Mutating a minibinder against a HutD family protein

The target is a HutD family protein from Actinomycetota, possibly just one domain of it.

Target sequence: MQLLLRSPARVRDAATDGTASVEVAASPDSPARERWLWDVRLESSAAPMTDAMDAVSLEVSGAGRGIHFVNARFDASVITAEIRVEILTAPADLRRPEGEIWVAIIEAGELHDGSFTVRAGDVLVWEGDDPLSVALRPTGHDPVQLAVVKLGRRDGKVLRWVP

Starting binder sequence: MRRRERLELAEQLYNALADRFEELARRGVRRLYLEYTPRPGSDTVIITLEYERGGRVEVVFEDDRIRVREFPGRRRR

Here is the predicted structure of the unmutated complex.
């Protein structure tokens, strides 16, 4: 199982130090004429939609961080997106469709996903050969709050984050 | 109801429930979540309260309507 954690301190500091936008994850650039296909960001406002790009934005309130938006921007001609926000105090079992990328941002509490213990400000990513069964296990006393952005290809093929 | 208005209303309800989650937990709610899947021509937003007993309540924002669906718990296996 491959999981990518981003530094929680850097993501939190950028968001709280007056930075309007903090990148959580993004599709890799392509050298030739390929362009960005999707990104997930924490921002102070909802993402606008354009003719060439769709967006999903949800307002989230994290512990001690104030209100922010989880914004997913994507090229809707290629990419599908779904967003979920939740609070849980008991284990949850989720199923990741083969070929989707899931980006989970921990907003509050402490969680074990089978390999890592993560807390507010941490990011978990599932892709490719990572498990399709995703077990979320709260490990602290406080409720766990998280946002999950689910990205897929419109054609049903595998979406890769890292080439 | 427009896509943006539907999502904004659902977010308001979710946040109000989230602010009261300790009270919901005392009433047996173990999980509260909002799901949004945009589609061309029609979007649905669903807020779900899952109970420790296995039942759940869904608040469905679809088209011009808000509907409440209730699913009772099942016996333990």
């Amino acid at each position: 199982m491959q999981l990518l954690l981003r530094s929680p301190a850097r993501v939190r500091d950028a968001a709280t130090d007056g930075t309007a936008s903090v990148e959580v994850a993004a599709s890799p650039d392509s050298p030739a004429r390929e362009r960005w296909l999707w990104d997930v960001r924490l921002e102070s406002s909802a993402a606008p939609m354009t003719d060439a790009m769709d967006a999903v934005s949800l307002e989230v309130s994290g512990a001690g961080r104030g209100i922010h938006f989880v914004n997913a921007r994507f090229d809707a001609s290629v990419i599908t997106a779904e967003i979920r926000v939740e609070i849980l105090t008991a284990p949850a079992d989720l199923r990741r469709p083969e070929g989707e990328i899931w980006v989970a941002i921990i907003e509050a509490g402490e969680l074990h996903d089978g390999s890592f213990t993560v807390r507010a400000g941490d990011v978990l990513v599932w892709e490719g050969d990572d498990p399709l069964s995703v077990a979320l296990r709260p490990t602290g006393h406080d409720p766990v709050q998280l946002a999950v952005v689910k990205l897929g290809r419109r054609d049903g093929k595998v979406l890769r984050w890292v080439p | 109801m427009r896509r943006r208005e539907r999502l904004e209303l659902a977010e308001q309800l979710y946040n109000a429930l989230a602010d009261r989650f300790e009270e919901l937990a005392r009433r047996g709610v173990r999980r509260l979540y909002l799901e949004y899947t945009p589609r061309p021509g029609s979007d649905t937003v669903i807020i779900t309260l899952e109970y420790e007993r296995g039942g759940r309540v869904e608040v469905v924002f679809e088209d011009d309507r808000i509907r409440v669906r209730e699913f009772p718990g099942r016996r333990r296996r």

All structures here, and all verdicts on whether a mutation strengthens, weakens or maintains binding, are computed rather than measured.

Round 1. The starting binder, our first reference, receives p.Arg3Glu/p.Leu7Arg/p.Thr37Val. In its first helix, Arg3 has no lasting contact and Leu7 grazes target Ser57 and Leu58; in its first strand, Thr37 hydrogen-bonds to target Glu82. With these mutations, predicted affinity for the target falls sharply. No reliable complex emerges. Valine cannot make threonine's side-chain hydrogen bond, but any of the three changes could be responsible.

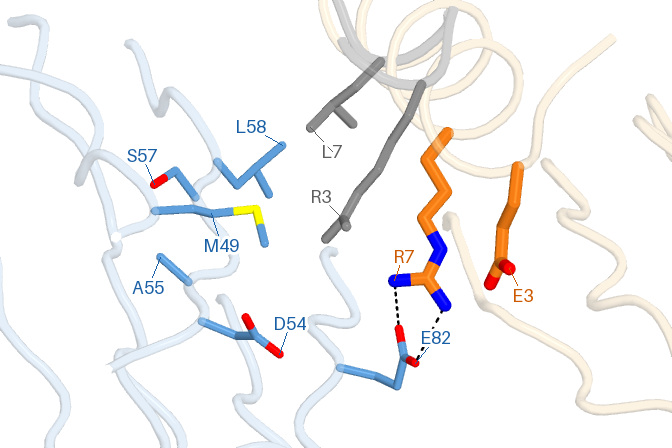
Binder mutations p.Arg3Glu/p.Leu7Arg near target Met49, Ser57 and Leu58, with old side chains gray, new ones orange and target residues blue. Each close-up shows one of several predicted models, with close polar atoms joined by dashes; some don't hold up in repeat predictions, and the text doesn't count them.

Round 2. The mutation p.Tyr36Asn replaces a strand residue that rests on target Val56 and pairs its backbone with target Ile83. As a result, affinity is predicted to be lost. Asn36 keeps the backbone pairing but no longer packs against Val56, suggesting that a small polar side chain covers this hydrophobic spot poorly.

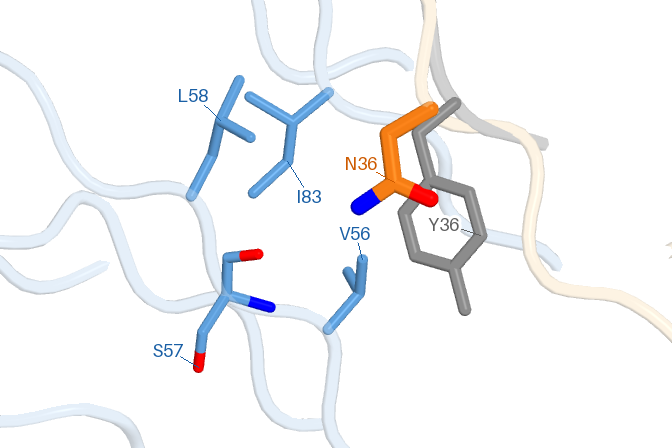
Binder mutation p.Tyr36Asn beside target Val56 and Ile83.

Round 3. Three helix positions change in p.Leu7Asn/p.Glu11Gln/p.Tyr14Glu. Leu7 brushes target Ser57 and Leu58, Glu11 lies against target Leu58 and hydrogen-bonds to the backbone of target Glu59, and Tyr14 covers target Val85. Once the binder is modified this way, its computed affinity drops steeply. Its placement becomes uncertain. A charge beside hydrophobic Val85 is a plausible cause, though the mutations are not separated.

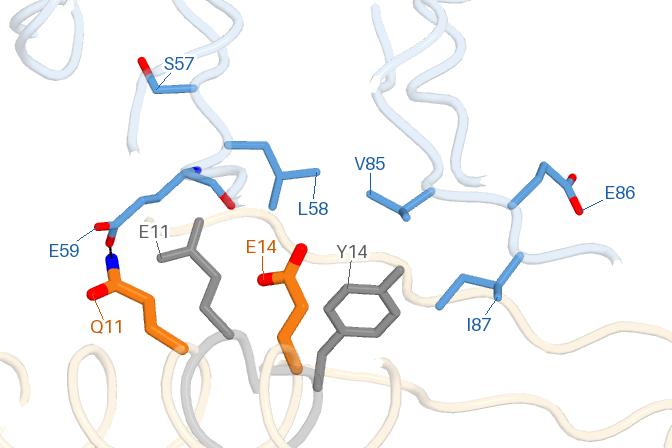
Binder mutations p.Glu11Gln/p.Tyr14Glu near target Leu58, Glu59 and Val85.

Round 4. In p.Leu34Asp, the outgoing leucine contacts target Leu58 and forms backbone hydrogen bonds with target Val85. Swapping in aspartate leaves a much weaker predicted binder, with no convincing docked arrangement. Burying a carboxylate among hydrocarbon side chains is costly, and aspartate also favors strands less than leucine does; both probably matter.

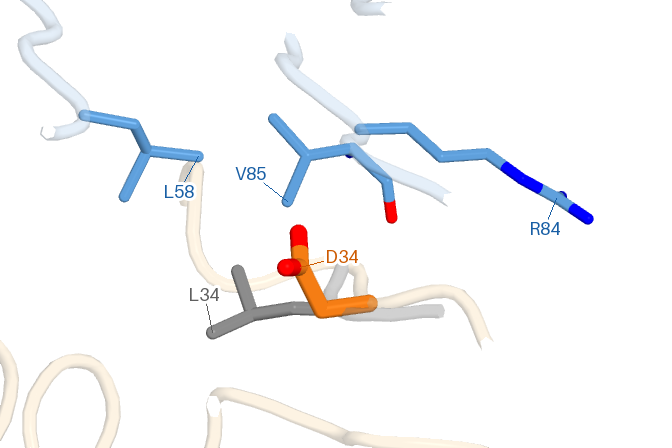
Binder mutation p.Leu34Asp, overlaid on the reference pose, with target Leu58 and Val85.

Round 5. Next comes p.Phe21Val, at a helix position whose ring touches target Ile87, Thr89 and Pro143. With this mutation, modelled affinity falls a long way, and the binder has no dependable position on the target. Valine is hydrophobic too, but is likely too short to span those residues and is less suited to a helix.

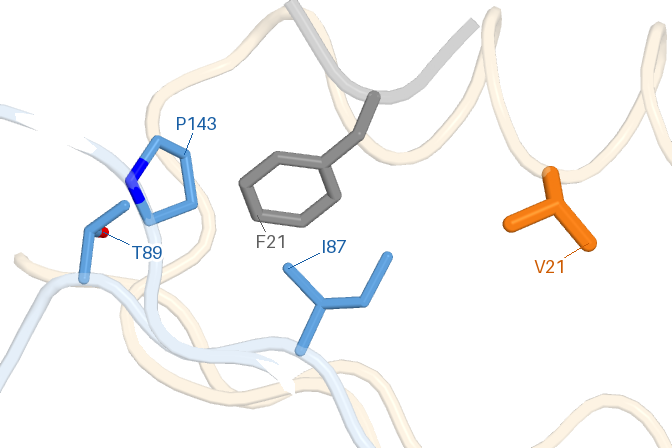
Binder mutation p.Phe21Val, overlaid on the reference pose, with target Ile87, Thr89 and Pro143.

Round 6. The mutation p.Arg31Asp reverses a charge on the strand. Arg31 forms a salt bridge with target Glu86 and lies along target Leu88, although it is also near the positive target Arg84. As a result of the reversal, predicted affinity declines. The binder docks differently, with Asp31 hydrogen-bonded to target Ser7. Replacing attraction to Glu86 with repulsion may disfavor the original arrangement.

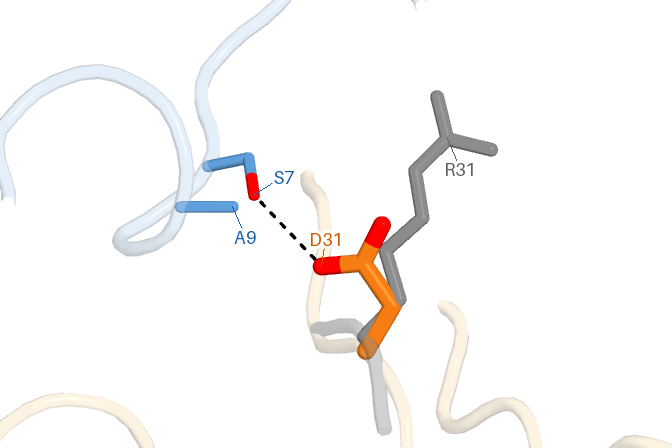
Binder mutation p.Arg31Asp near target Ser7 and Ala9, with the old binder overlaid on the new pose.

Round 7. In p.Glu35Trp, the departing strand residue packs against target Arg84 and forms a salt bridge with it, while sitting near the like-charged target Glu82. This change modifies the binder so that its expected affinity falls. The binding mode shifts, and Trp35 meets target Met1. A bulky ring presumably suits the charged surface of Glu82 and Arg84 less than a flexible polar side chain does.

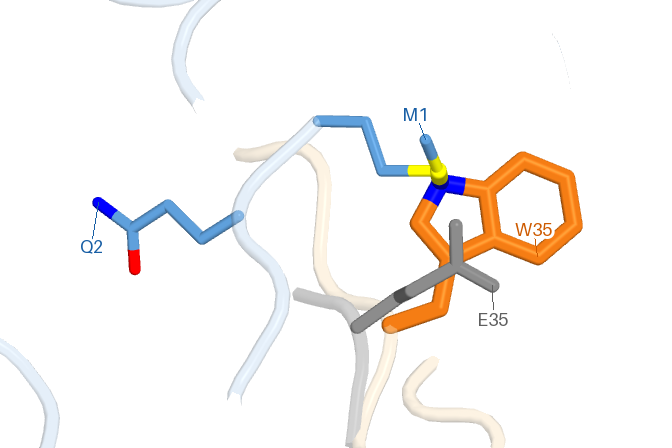
Binder mutation p.Glu35Trp near target Met1 and Gln2, with the old binder overlaid on the new pose.

Round 8. The pair p.Arg3Pro/p.Glu11Gln alters the helix. Arg3 has no regular partner, while Glu11 touches target Leu58 and bonds to the backbone of target Glu59, close to that residue's negative charge. Swapping in this pair makes a far stronger predicted binder, which becomes the reference. Pro3 makes no stable contact; Gln11 keeps the hydrogen bond and packs against Glu59. Relief of charge repulsion is a likely explanation, although proline may contribute, and the same glutamine did not save the round 3 variant.

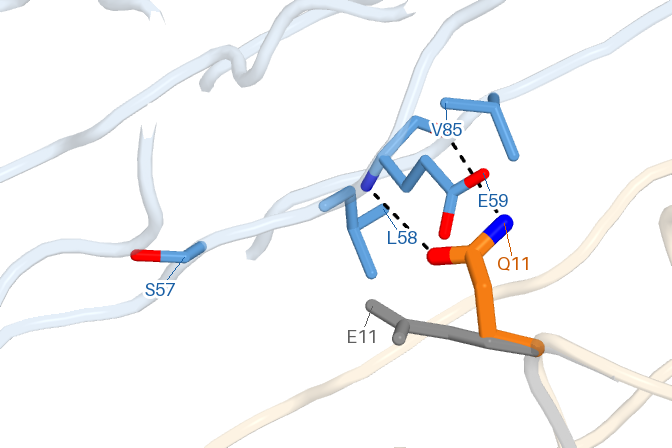
Binder mutation p.Glu11Gln beside target Leu58 and Glu59.

Round 9. The reference now receives p.Leu7Trp/p.Leu32His/p.Pro38Phe. Leu7 rests on target Leu58, Leu32 pairs its backbone with target Ile87, and Pro38, in the loop after the strand, touches target Val56. With these mutations, predicted affinity plunges. The complex cannot be modelled with confidence. Three larger rings might crowd the interface, but no single culprit can be identified.

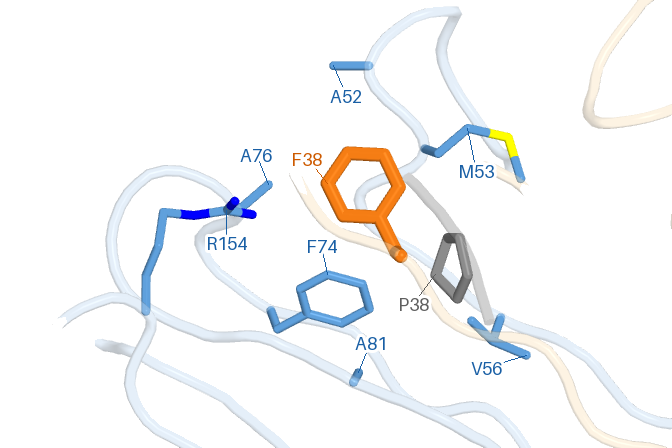
Binder mutation p.Pro38Phe near target Met53, Val56 and Ala81.

Round 10. The mutation p.Tyr33Arg replaces a strand residue lying across target Arg84 and Glu86. As a result, the binder gains predicted affinity, and this variant becomes the reference. Arg33 keeps both contacts and adds a salt bridge to Glu86, which seems to outweigh having the positive Arg84 nearby. Elsewhere in the binder, Leu34 gains packing on target Val85, while Tyr14 loses a hydrogen bond to the backbone of target Glu86.

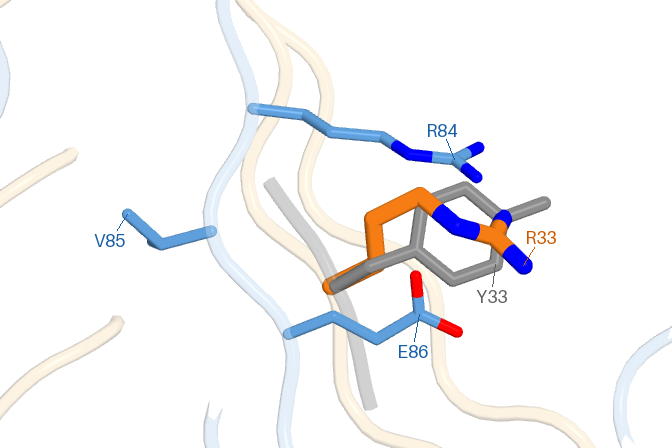
Binder mutation p.Tyr33Arg beside target Arg84 and Glu86.

Round 11. In p.Phe21Leu/p.Thr37Ile, Phe21 is the ring against target Ile87, Thr89 and Pro143, and Thr37 only skims target Ala81 and Glu82 in this reference. With the binder so modified, its computed affinity falls heavily, and no trustworthy binding mode is found. Together with round 5, this suggests that aliphatic side chains cannot replace the ring, though Ile37 may share the blame.

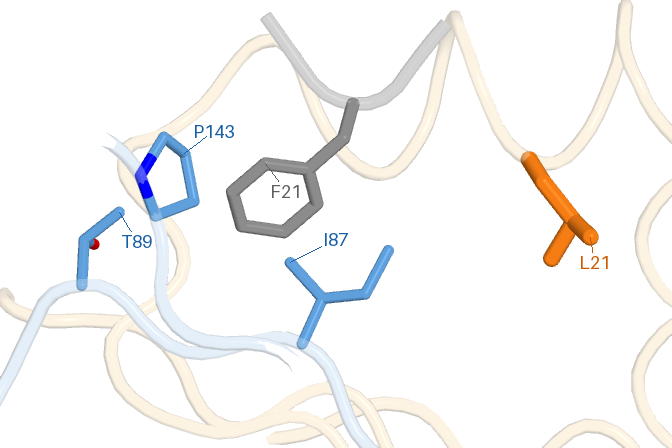
Binder mutation p.Phe21Leu, overlaid on the reference pose, with target Ile87, Thr89 and Pro143.

Round 12. The set p.Pro3Arg/p.Arg30Val/p.Asp63Pro spans helix, strand and loop. Pro3 and Asp63 have no persistent target contacts; Arg30 bonds through its backbone to target Thr89 and touches target Ala90. Swapping in all three gives a stronger predicted binder, carried forward as the reference. The restored Arg3 now packs on target Met49 and Met53, Val30 keeps the backbone pairing and the Ala90 contact, and Pro63 stays off the interface. Binder Tyr14 also regains its hydrogen bond, and binder Thr37 packs on target Glu82. The added contacts or valine's preference for strands could help, but the credit cannot be divided.

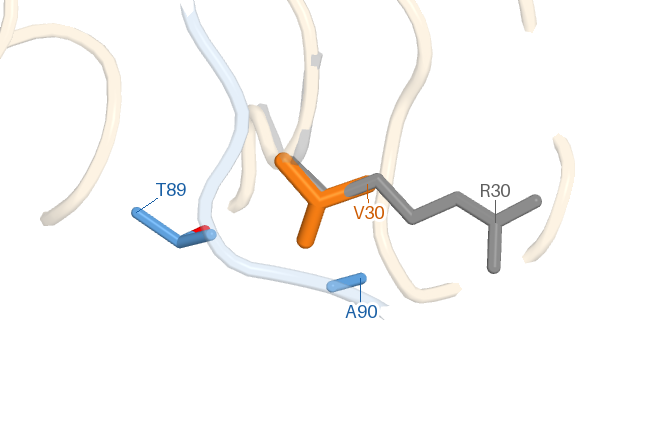
Binder mutation p.Arg30Val beside target Thr89 and Ala90.

Round 13. Two strand leucines change in p.Leu32Tyr/p.Leu34Trp. Leu32 pairs with the backbone of target Ile87, while Leu34 pairs with target Val85 and packs against both it and target Leu58. With these mutations, modelled affinity drops drastically, leaving the binder's position unresolved. Tryptophan may be too large for the space that Leu34 fills, although the tyrosine's effect is not isolated.

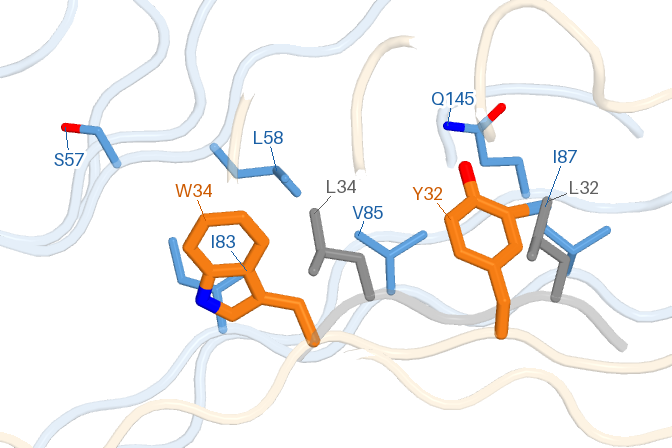
Binder mutations p.Leu32Tyr/p.Leu34Trp near target Leu58, Val85 and Ile87.

Round 14. The mutations p.Asn15Ser/p.Arg33Gln/p.Glu35Arg rearrange polar contacts. Helix residue Asn15 hydrogen-bonds to target Glu59, Arg33 bridges to target Glu86, and Glu35 lies against target Arg84 near target Glu82. As a result of the changes, predicted affinity is neither clearly gained nor lost, and the reference stays. Ser15 scarcely reaches Glu59, and Gln33 keeps its packing without the salt bridge, while Arg35 forms a new one with Glu82. The losses and the gain may roughly cancel.

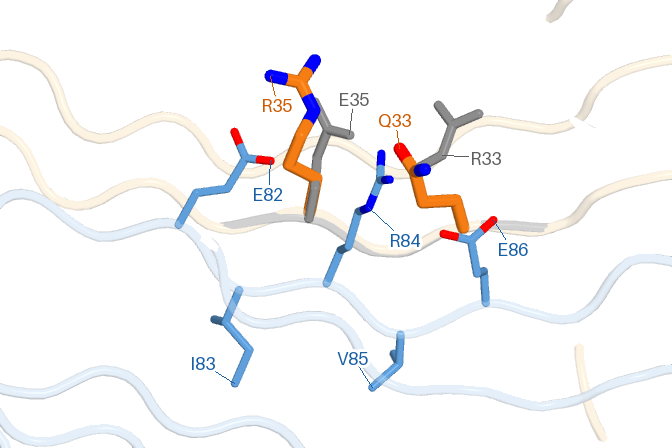
Binder mutations p.Arg33Gln/p.Glu35Arg along target Glu82, Arg84 and Glu86.

Round 15. The mutation p.Gln11Ile removes the helix amide that lies against target Glu59 and hydrogen-bonds to its backbone. Through this one modification, the binder's expected affinity falls greatly. Ile11 packs on target Leu58 but cannot supply that bond. Binder Arg3 also loses touch with target Met53, and binder Tyr14 and Arg31 lose their bonds to target Glu86. A polar link here probably helps seat the whole binder.

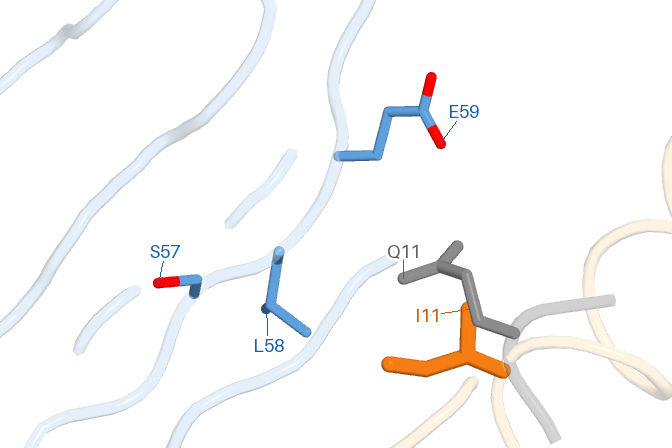
Binder mutation p.Gln11Ile beside target Leu58 and Glu59.

Round 16. In p.Leu32Phe, the original residue engages target Ile87 through backbone pairing. Swapping in phenylalanine leaves an about equally good predicted binder, so the reference is retained. Phe32 keeps the pairing and adds packing on Ile87, but binder Arg33 loses its salt bridge to target Glu86 and binder Arg31 its hydrogen bond to the backbone of target Pro91. The ring apparently fits, with its benefit offset nearby.

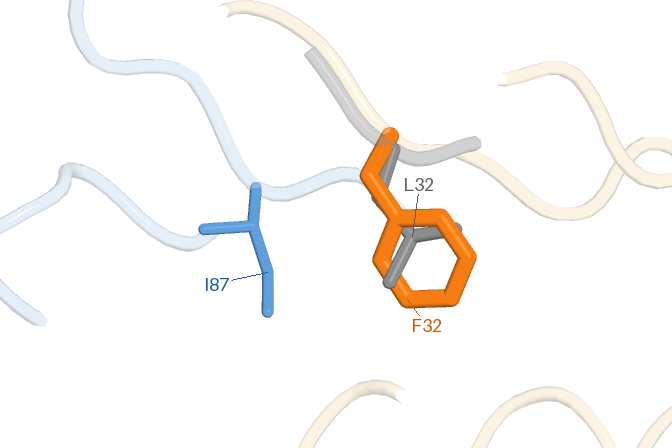
Binder mutation p.Leu32Phe beside target Ile87.

Round 17. The pair p.Gln11Arg/p.Tyr36Lys introduces two positive charges. Gln11 bonds to the backbone of target Glu59, and Tyr36 packs on target Val56 and Ile83, pairing with the latter's backbone. With these mutations, predicted affinity falls sharply. Arg11 bonds to the backbone of target Ser57 instead, and Lys36 trades the tyrosine's contacts for a salt bridge with target Glu82. Binder Arg3 leaves target Met49 and Met53. The new charge pairing seems a poor substitute for the lost packing and backbone bonds.

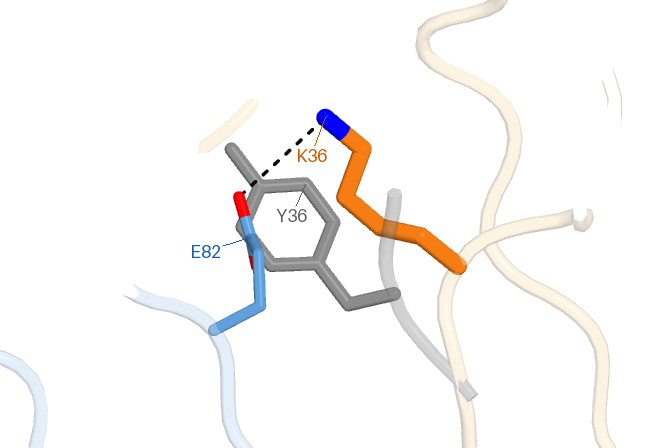
Binder mutation p.Tyr36Lys near target Glu82, with the old binder overlaid on the new pose.

Round 18. In p.Gln11Arg/p.Tyr36Arg, the same residues are replaced: Gln11 at target Glu59 and Tyr36 at target Val56 and Ile83. As a result, computed affinity is lost, though less than in round 17. Arg11 hardly touches Glu59, and binder Tyr14, Arg31 and Thr37 each lose a polar bond. Arg36 keeps the Val56 contact and the Ile83 backbone pairing, and bonds to the backbone of target Ser57, which may explain why it fares better than lysine.

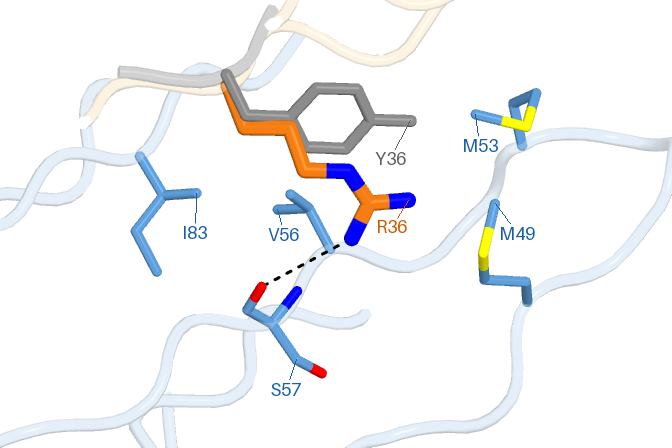
Binder mutation p.Tyr36Arg near target Val56, Ser57 and Ile83.

Round 19. The set p.Tyr14Gln/p.Asn15Arg/p.Leu32His changes both helix and strand. Tyr14 covers target Val85 and bonds to the backbone of target Glu86, Asn15 bonds to target Glu59, and Leu32 pairs with target Ile87. When the binder is modified in these ways, its predicted affinity drops steeply, and no credible complex results. As in round 3, losing the tyrosine ring is a suspect, but His32 also appeared in the round 9 variant, so the cause remains open.

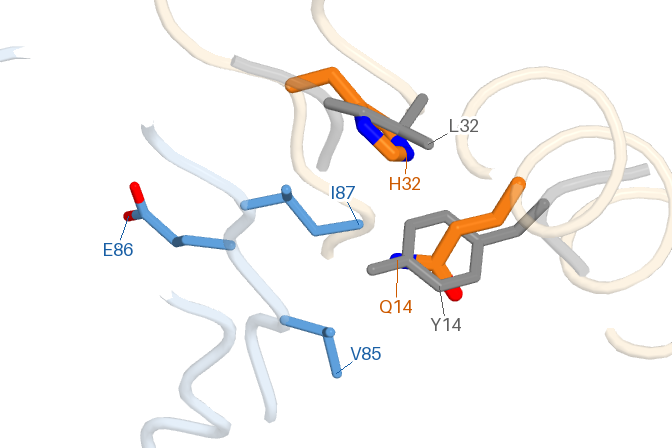
Binder mutations p.Tyr14Gln/p.Leu32His near target Val85, Glu86 and Ile87.

The best design is the reference from round 12, with a confidently modelled interface and far stronger predicted binding than the start. Since position 3 has returned to arginine, its net changes are p.Glu11Gln/p.Arg30Val/p.Tyr33Arg/p.Asp63Pro.

Final binder sequence: MRRRERLELAQQLYNALADRFEELARRGVVRLRLEYTPRPGSDTVIITLEYERGGRVEVVFEPDRIRVREFPGRRRR

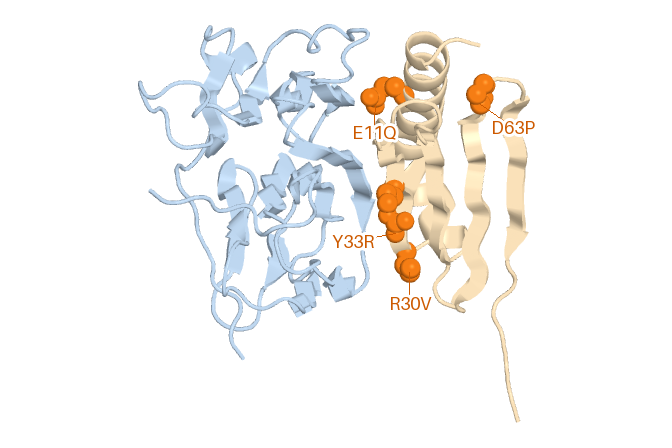
The final complex, with the target pale blue, the binder pale orange and side chains that differ from the start as orange spheres.

For this target, the predictions favor a binder strand whose positions 30, 32, 34 and 36 pair with the backbone of target Thr89, Ile87, Val85 and Ile83, with a helix alongside. Hydrophobic packing appears to carry much of the interface: Phe21 against target Ile87, Thr89 and Pro143, Leu34 against target Leu58 and Val85, and Tyr36 against target Val56 and Ile83. Tyr14 over target Val85 also looks worth keeping, although it is never changed alone. Position 32 accepts leucine or phenylalanine.

Among the binder's polar positions, the predictions favor a neutral amide at 11 that bonds to the backbone of target Glu59, arginines at 31 and 33 near target Glu86, and a long charged side chain at 35. They discourage a smaller side chain at 21, an acid at 31 or 34, isoleucine at 11, tryptophan at 35, and a small polar or positively charged replacement for Tyr36.